# Antibody mutations against a DUF5648 domain-containing protein

The target is a DUF5648 domain-containing protein from Mesorhabditis belari.

Target sequence: MLSTLLLLSLLATARTAPQTGPIEQIDCQRDSVKSCSCKSGAALTPLRRSWNGDLQDHFYTPSRDEQLNYVGLGYKVESDMGFIATATPGDCAGIVPIYRMSHVESHDHFYTTSYIEMLNYLRSYYIESTAIGYCMSGPGCGLIPLHRLTNWTIVDHLYTIDDAEKDRAMQGQYDYNGIQCYVWSSLDATDC

Starting antibody Fv, with heavy (HC) and light (LC) chains each numbered sequentially: VH: DVKLVESGGGLVKPGGSLKLSCAASGFTFSSYRMSWVRQTPEKRLEWVAIILQNGKKKYYSDSVKGRFTISRDNAKNTLYLQMSSLKSEDTAMYYCTRGSPDKPKWAALEYWGQGTSVTVSS VL: DIQMTQSPASLSASVGETVTITCRASGNVGNYLAWYQQKQGKSPQLLVYNANNLEDGVPSRFSGSGSGTQYSLKINSLQPEDFGSYYCQHLYQMRITFGGGTKLEIK

Modelled complex:
Amino acid sequence: MLSTLLLLSLLATARTAPQTGPIEQIDCQRDSVKSCSCKSGAALTPLRRSWNGDLQDHFYTPSRDEQLNYVGLGYKVESDMGFIATATPGDCAGIVPIYRMSHVESHDHFYTTSYIEMLNYLRSYYIESTAIGYCMSGPGCGLIPLHRLTNWTIVDHLYTIDDAEKDRAMQGQYDYNGIQCYVWSSLDATDC
Amino acid sequence: DVKLVESGGGLVKPGGSLKLSCAASGFTFSSYRMSWVRQTPEKRLEWVAIILQNGKKKYYSDSVKGRFTISRDNAKNTLYLQMSSLKSEDTAMYYCTRGSPDKPKWAALEYWGQGTSVTVSS
Amino acid sequence: DIQMTQSPASLSASVGETVTITCRASGNVGNYLAWYQQKQGKSPQLLVYNANNLEDGVPSRFSGSGSGTQYSLKINSLQPEDFGSYYCQHLYQMRITFGGGTKLEIK
Repeated sequence: MLSTLLLLSLLATARTAPQTGPIEQIDCQRDSVKSCSCKSGAALTPLRRSWNGDLQDHFYTPSRDEQLNYVGLGYKVESDMGFIATATPGDCAGIVPIYRMSHVESHDHFYTTSYIEMLNYLRSYYIESTAIGYCMSGPGCGLIPLHRLTNWTIVDHLYTIDDAEKDRAMQGQYDYNGIQCYVWSSLDATDC
Repeated sequence: DVKLVESGGGLVKPGGSLKLSCAASGFTFSSYRMSWVRQTPEKRLEWVAIILQNGKKKYYSDSVKGRFTISRDNAKNTLYLQMSSLKSEDTAMYYCTRGSPDKPKWAALEYWGQGTSVTVSS
Repeated sequence: DIQMTQSPASLSASVGETVTITCRASGNVGNYLAWYQQKQGKSPQLLVYNANNLEDGVPSRFSGSGSGTQYSLKINSLQPEDFGSYYCQHLYQMRITFGGGTKLEIK
């Protein structure tokens, strides 16, 4: 019963979301853009990245306080990886949750917007499956791709908006997994 | 001359404990991830656990998670497997294996020791 | 979870024959697939990695092929030293799984 509804929710649909209220609409046709972001009514926050060279792990959080706690665990702050939404507006088509999971014995952190992939990682003893924020499943005005890469030698997941970083990691030991989702390029990215 | 020598096997009763060791030589031990693989009396190969180069990342098969602990001492070039709550289905030849640091061979287990036998019987 | 089905479980062949062993995954495993040979009384040894790359020192009569869900090990012109057991193996999400094995016997 739930699996049938889950399968239907995983089907990709290319549709625009209805506008949710008096907040100024994003006009996807203004500059020949084919899709819109769902920024209307949503607060954006940086996706903050940190790295621990001893644990060989990249860590991502929207929370400044959580990032500072991880500095206390030996993580070093790196550049932010764009902006993510803190909540969903009511009729935003294409917005997806970012599930964060951790694995105690490997110290790996894994992030996915796929409910099925999240369930598969829970079966591999990853824990914590709550959304840390939201991003868009497709391209749009003010959106940039968040690339996912995996280094199987050290078992680390790298997410980046920086194409040069992606290319350098691929020449090293990281495998490219594709675009995880689309994040906002700035706090005012809806002004194409 | 990569060499992997397992030891510590033996006969043990169900519910008991046993610690396996693997002495490594002929390569820079700390540069390689290491695994335990066991072979059952029916000749099936079963992966047991893997530990990454600095010893801080570990993965276990479902059949041993919570009962076995993989560890390594890079100063002594030694891999360990602590086994607890042993069951009859843990009866097998236990092999120490070396994984590859090279991207094309990430899935491969390049070198295998000669194994140490573990028998769990009442 | 990805299941590995290796076939046949047993195979009899004569010296000089060509044989093929197959390994089928229940889902796409990419090219993270390896083949091992185990001679009687010995440890397994790596033959093929990344689906189709021969390990150094492996004779060219061995070849691996396949992609997606189906993979094969082919042994051309069997030699007496080729008899033994063969296993496929894959890695997915740091989980390592072996096929059930194929025992290759002299006819």

All structures and binding outcomes here are computer predictions, not measurements.

## Mutant 1

Q: What follows from changing Y to P at HC position 59, in CDR-H2?

A: The modelled interaction gets much weaker, and the parent sequence stays. HC Y59 packs against target H103, S106 and V155 and hydrogen-bonds to S106 and Y126. The mutant cannot be placed reliably on the target. Proline lacks both the aromatic ring and the hydroxyl, and it may also distort the backbone.

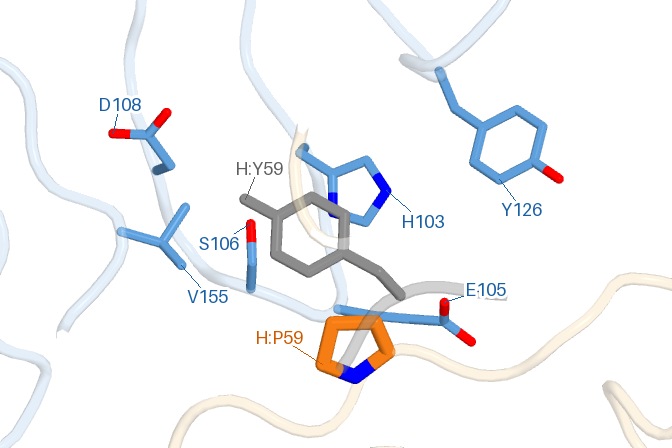
HC Y to P at position 59, with the old side chain gray, the new one orange and target residues, including H103, S106, Y126 and V155, blue. The close-ups each come from a single predicted structure, whose polar contacts are dashed; the text counts only contacts that most of the models share.

## Mutant 2

Q: How does K to R at HC position 57, in CDR-H2, fare?

A: It is strongly disfavored by the calculation and is dropped. HC K57 hydrogen-bonds to the backbones of target L55, Q56, I154 and V155 while resting against Q56, S106 and I154. No dependable binding mode emerges with arginine. The charge is preserved, so its broad, flat tip probably fits poorly where lysine's compact amine sits.

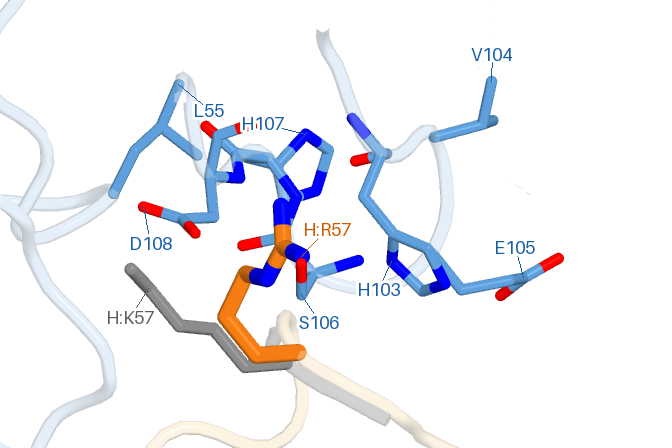
HC K to R at position 57, laid onto the parent's pose, near target L55, E105, S106 and H107.

## Mutant 3

Q: What happens with K to Y at both HC position 56 (CDR-H2) and HC position 103 (CDR-H3)?

A: Computed binding goes down sharply, and neither mutation is kept. HC K56 forms a salt bridge with target D54, and HC K103 forms one with target D175. The mutant's placement is too uncertain to read contacts from. Neutral tyrosines cannot replace these charge pairs, a plausible cause, though the two effects cannot be separated.

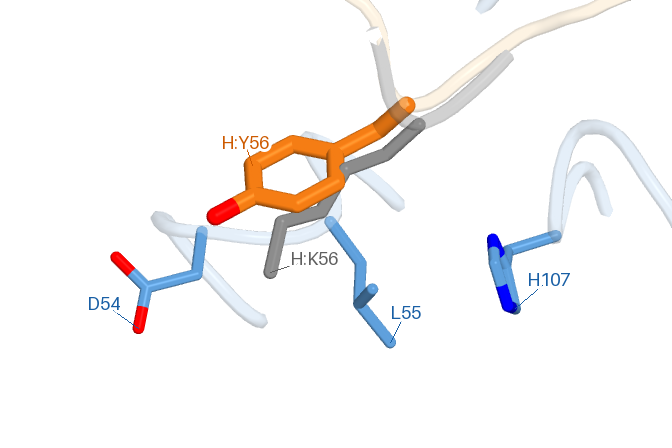
HC K to Y at position 56, with target D54, L55 and H107.

## Mutant 4

Q: What does L to I at LC position 91, in CDR-L3, do?

A: It outperforms in silico and becomes the parent sequence. Neither side chain makes lasting contact with the target. Elsewhere, HC R33 gains packing against target T153, HC Y60 meets target E105, and the HC K103 backbone hydrogen-bonds to target Q173. The effect seems indirect, perhaps because isoleucine's branching near the backbone adjusts neighboring loops.

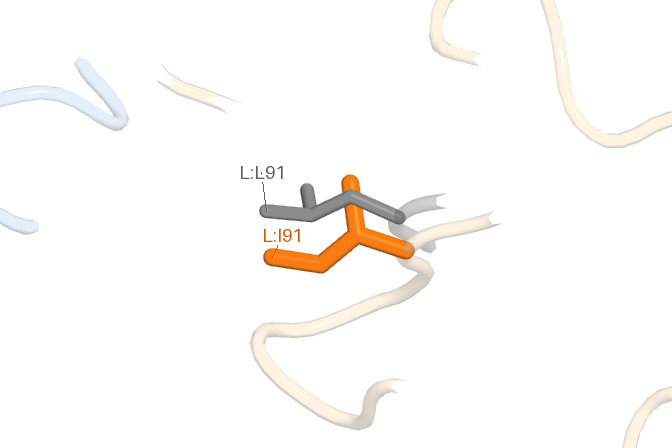
LC L to I at position 91, with no target residue close enough to be drawn.

## Mutant 5

Q: How does the calculation treat L to N at HC position 52, in CDR-H2?

A: The mutation is computed to be highly unfavorable and is discarded. HC L52 lies against hydrophobic target I154 and V155, whereas asparagine hydrogen-bonds to target Q56 instead. HC K57 and HC K103 each gain a contact, but bonds to the target's L55 and T153 backbones disappear. A polar amide appears to be a poor substitute for nonpolar packing here.

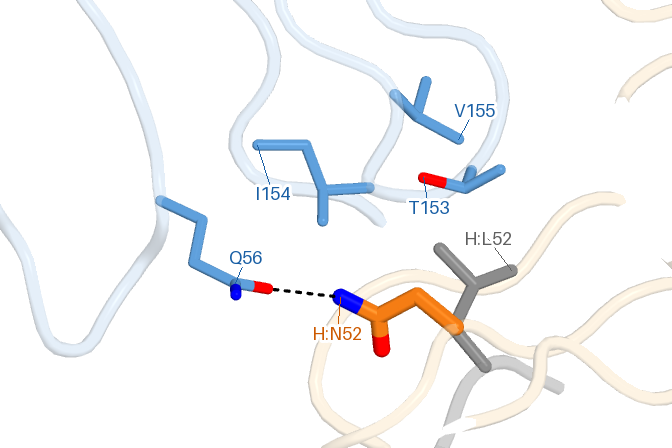
HC L to N at position 52, with target Q56, T153, I154 and V155.

## Mutant 6

Q: What comes of R to Q at HC position 33 (CDR-H1) together with R to P at LC position 95 (CDR-L3)?

A: The pair underperforms badly in silico, leaving the parent sequence in place. HC R33 hydrogen-bonds to the backbones of target W152 and T153. LC R95 bonds to the target's R123 backbone and packs against S124. The mutant has no trustworthy pose, and this result alone cannot tell which mutation is responsible.

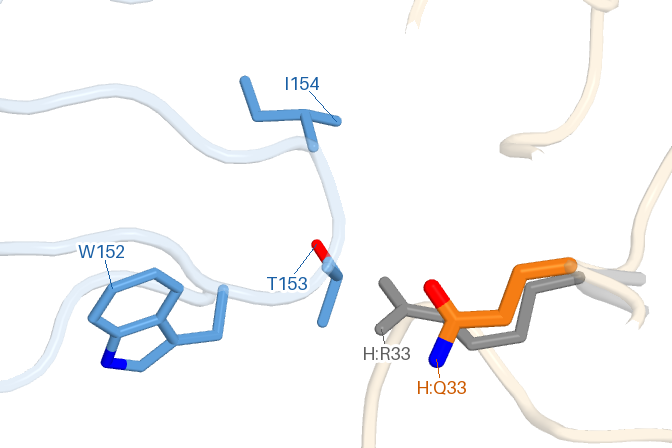
HC R to Q at position 33, laid onto the parent's pose, with target W152, T153 and I154.

## Mutant 7

Q: What is the effect of Q to L at LC position 93 plus I to L at LC position 96, both in CDR-L3?

A: The modelled interaction gets stronger, and both mutations join the parent sequence. LC Q93 packs against target Y121 and hydrogen-bonds to S124. Leucine covers more ground, touching target N120, Y121, S124 and W152, and its nonpolar surface should suit the two aromatic rings. LC position 96 has no persistent target contact either way, but its mutation may still contribute.

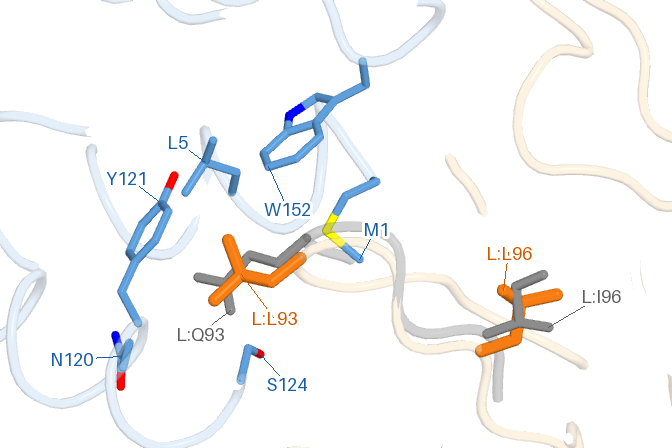
LC Q to L at position 93 and I to L at position 96, with target residues including N120, Y121, S124 and W152.

## Mutant 8

Q: How do K to S at HC position 56 and K to Y at HC position 58, both in CDR-H2, fare together?

A: Computed binding falls steeply, so the parent sequence stands. Serine gives up the HC K56 salt bridge to target D54 and only grazes target E105 and H107. HC Y58 packs against target E105, replacing a hydrogen bond between the two backbones. HC N54 and HC Y60 also lose contacts. Either mutation could be loosening this loop's hold.

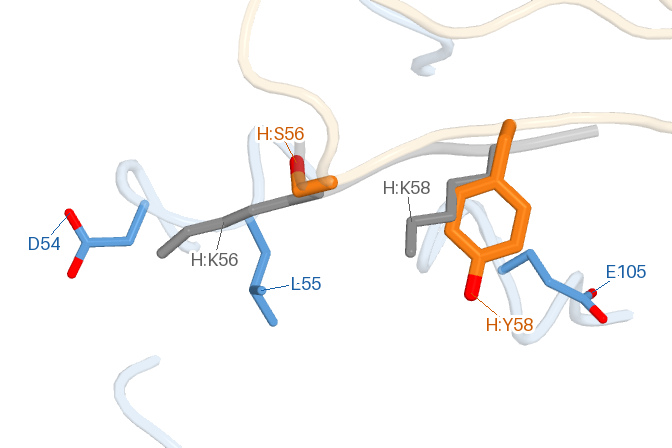
HC K to S at position 56 and K to Y at position 58, with target D54, L55 and E105.

## Mutant 9

Q: What does I to L at LC position 91, restoring the starting residue, do?

A: It is disfavored by the calculation, and isoleucine stays. The position still has no stable target contact, but HC R33 stops packing against target T153. This mirrors mutant 4, showing that the preference for isoleucine persists after the other CDR-L3 mutations.

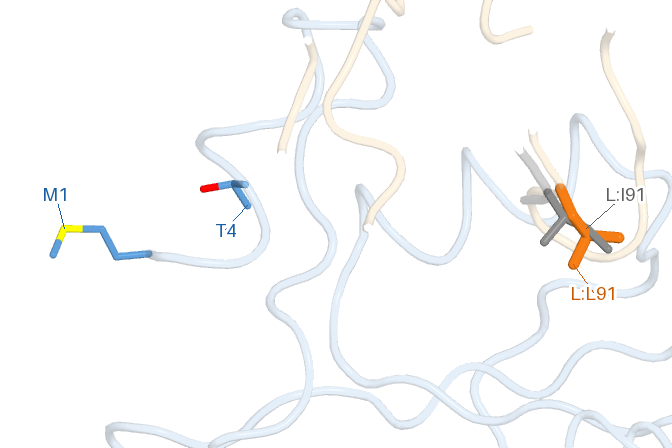
LC I to L at position 91, with target M1 and T4.

## Mutant 10

Q: What follows from N to T at HC position 54, in CDR-H2?

A: The modelled interaction gets weaker, and the mutation is set aside. HC N54 hydrogen-bonds to the backbone of target D54, while threonine keeps no regular contact. HC R33 also loses its packing against target T153. Threonine's hydroxyl lies closer to its own backbone than asparagine's amide does, so it probably cannot reach.

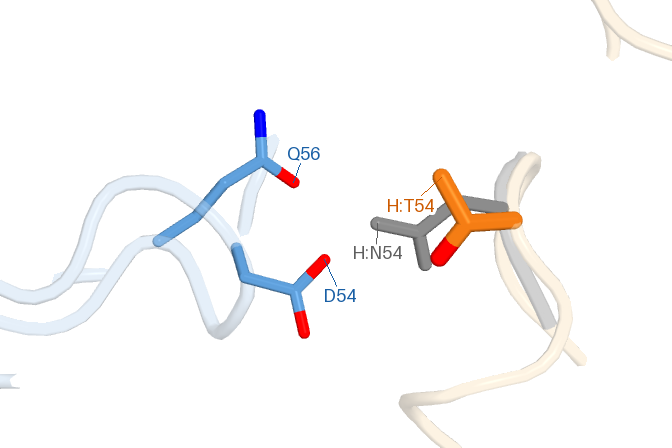
HC N to T at position 54, with target D54 and Q56.

## Mutant 11

Q: How does K to I at HC position 57 fare?

A: Computed binding goes down, and lysine is retained. Isoleucine packs against target E105 and S106 but cannot reproduce lysine's hydrogen bonds to the target backbone. The antibody shifts, bringing HC Y59 against target S124 and Y125 and taking HC L52 off I154 and V155. Together with mutant 2, this suggests that the site needs both a donor group and a slender shape.

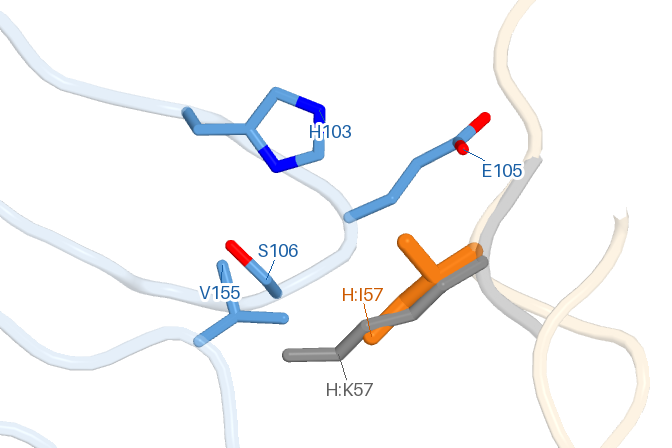
HC K to I at position 57, with the parent laid onto the new pose, near target H103, E105, S106 and V155.

## Mutant 12

Q: What happens with I to Y at LC position 91?

A: This mutant underperforms by a wide margin in silico and is not adopted. Tyrosine, like isoleucine, has no sustained target contact. HC K57 and HC K103 gain hydrogen bonds, but others vanish: HC N54 to target D54, HC K56 to target H107, and HC Y59 to target Y126. The bulky ring may disturb how the antibody presents its loops.

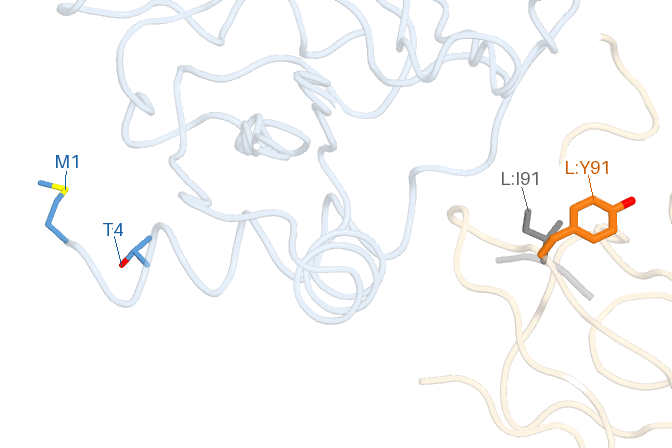
LC I to Y at position 91, with target M1 and T4.

## Mutant 13

Q: What comes of I to S at LC position 91?

A: Serine is computed to be unfavorable, though less so than tyrosine, and the parent sequence is unchanged. It does not engage the target consistently. HC K57, HC D102 and HC K103 actually gain hydrogen bonds, so the contacts do not explain the decline. Isoleucine's particular shape may support the loop better than leucine, tyrosine or serine.

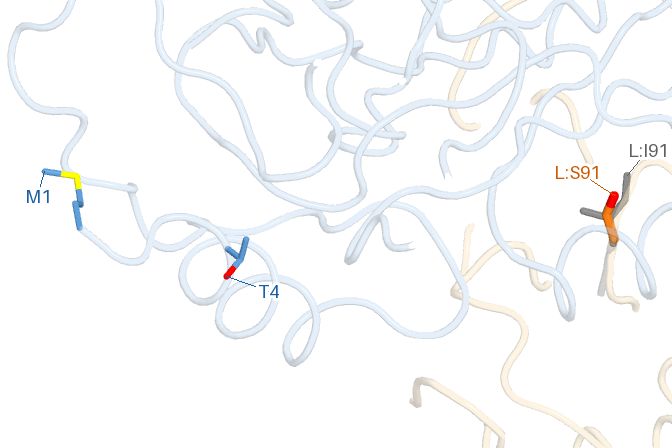
LC I to S at position 91, with target M1 and T4.

## Mutant 14

Q: What does R to Q at HC position 33 do on its own?

A: Computed binding goes up, making this the new parent sequence. Glutamine forms no lasting target contact, giving up arginine's hydrogen bonds to the W152 and T153 backbones. Meanwhile, HC K57 gains packing against target V155, and the LC L93 backbone bonds to target S124. Removing a bulky, charged group may let the surfaces settle together. This points to the LC proline as the likelier problem in mutant 6, although that mutant had a different parent.

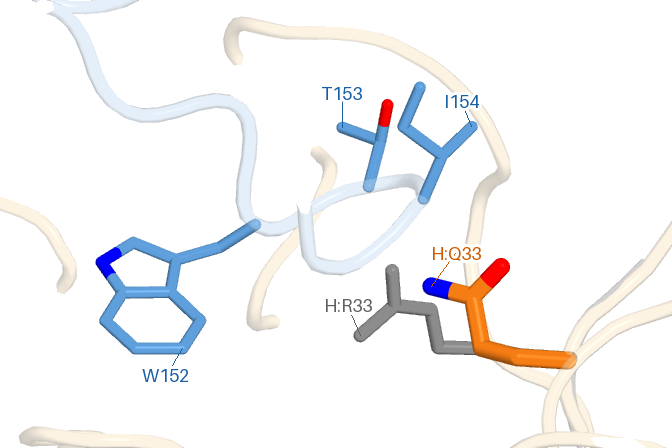
HC R to Q at position 33, with target W152, T153 and I154.

## Mutant 15

Q: What is the effect of K to Y at HC position 56 combined with L to F at LC position 93?

A: The combination is heavily disfavored by the calculation, and neither mutation is carried forward. HC Y56 packs against target D54 and L55, but the salt bridge to D54 and the backbone hydrogen bond to H107 are gone. LC F93 still touches target Y121 and W152 but loses N120 and S124. Lost charge pairing, a poorly fitting ring or both could be responsible.

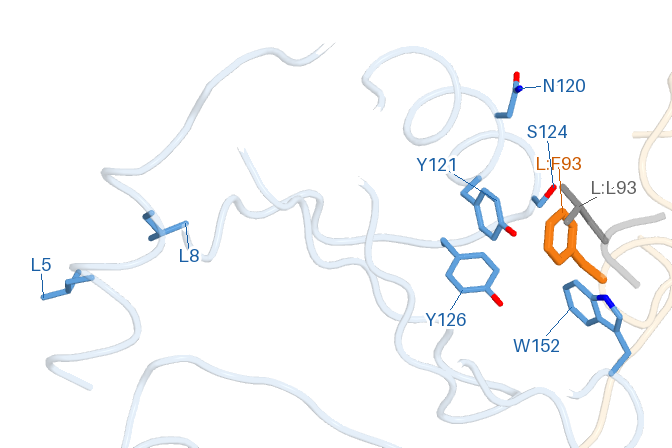
LC L to F at position 93, with target residues including N120, Y121, S124 and W152.

## The resulting design

Mutant 14 is the best overall, with a confidently modelled interface and predicted binding far above the starting design's. It carries R to Q at HC position 33, L to I at LC position 91, Q to L at LC position 93 and I to L at LC position 96.

Final sequence: VH: DVKLVESGGGLVKPGGSLKLSCAASGFTFSSYQMSWVRQTPEKRLEWVAIILQNGKKKYYSDSVKGRFTISRDNAKNTLYLQMSSLKSEDTAMYYCTRGSPDKPKWAALEYWGQGTSVTVSS VL: DIQMTQSPASLSASVGETVTITCRASGNVGNYLAWYQQKQGKSPQLLVYNANNLEDGVPSRFSGSGSGTQYSLKINSLQPEDFGSYYCQHIYLMRLTFGGGTKLEIK

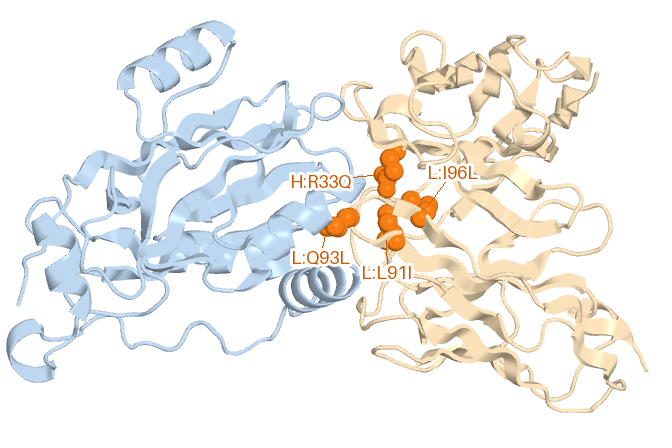
The whole final complex, with the target pale blue, the binder pale orange and side chains that differ from the start as orange spheres.

## What this target wants from a binder

The predictions favor an interface anchored by CDR-H2. HC L52 supplies nonpolar packing against target I154 and V155, HC N54 offers an amide to the target's D54 backbone, and HC K57 reaches several backbone groups with a slim amine. HC Y59 provides both a ring and a hydroxyl around target H103, S106 and Y126. Positive charges at HC positions 56 and 103 pair with target D54 and D175, though neither position was mutated alone.

The modelled light chain favors leucine at LC position 93, against target Y121 and W152, a gain seen only alongside LC L96. LC M94 and HC W106 also cover target W152. Isoleucine at LC position 91 and glutamine at HC position 33 improve computed binding without steady contacts of their own.

The calculations advise against proline at HC position 59 and probably LC position 95, asparagine at HC position 52, threonine at HC position 54, and arginine or isoleucine at HC position 57. They also disfavor leucine, serine and especially tyrosine at LC position 91, as well as every tested combination that removes HC K56.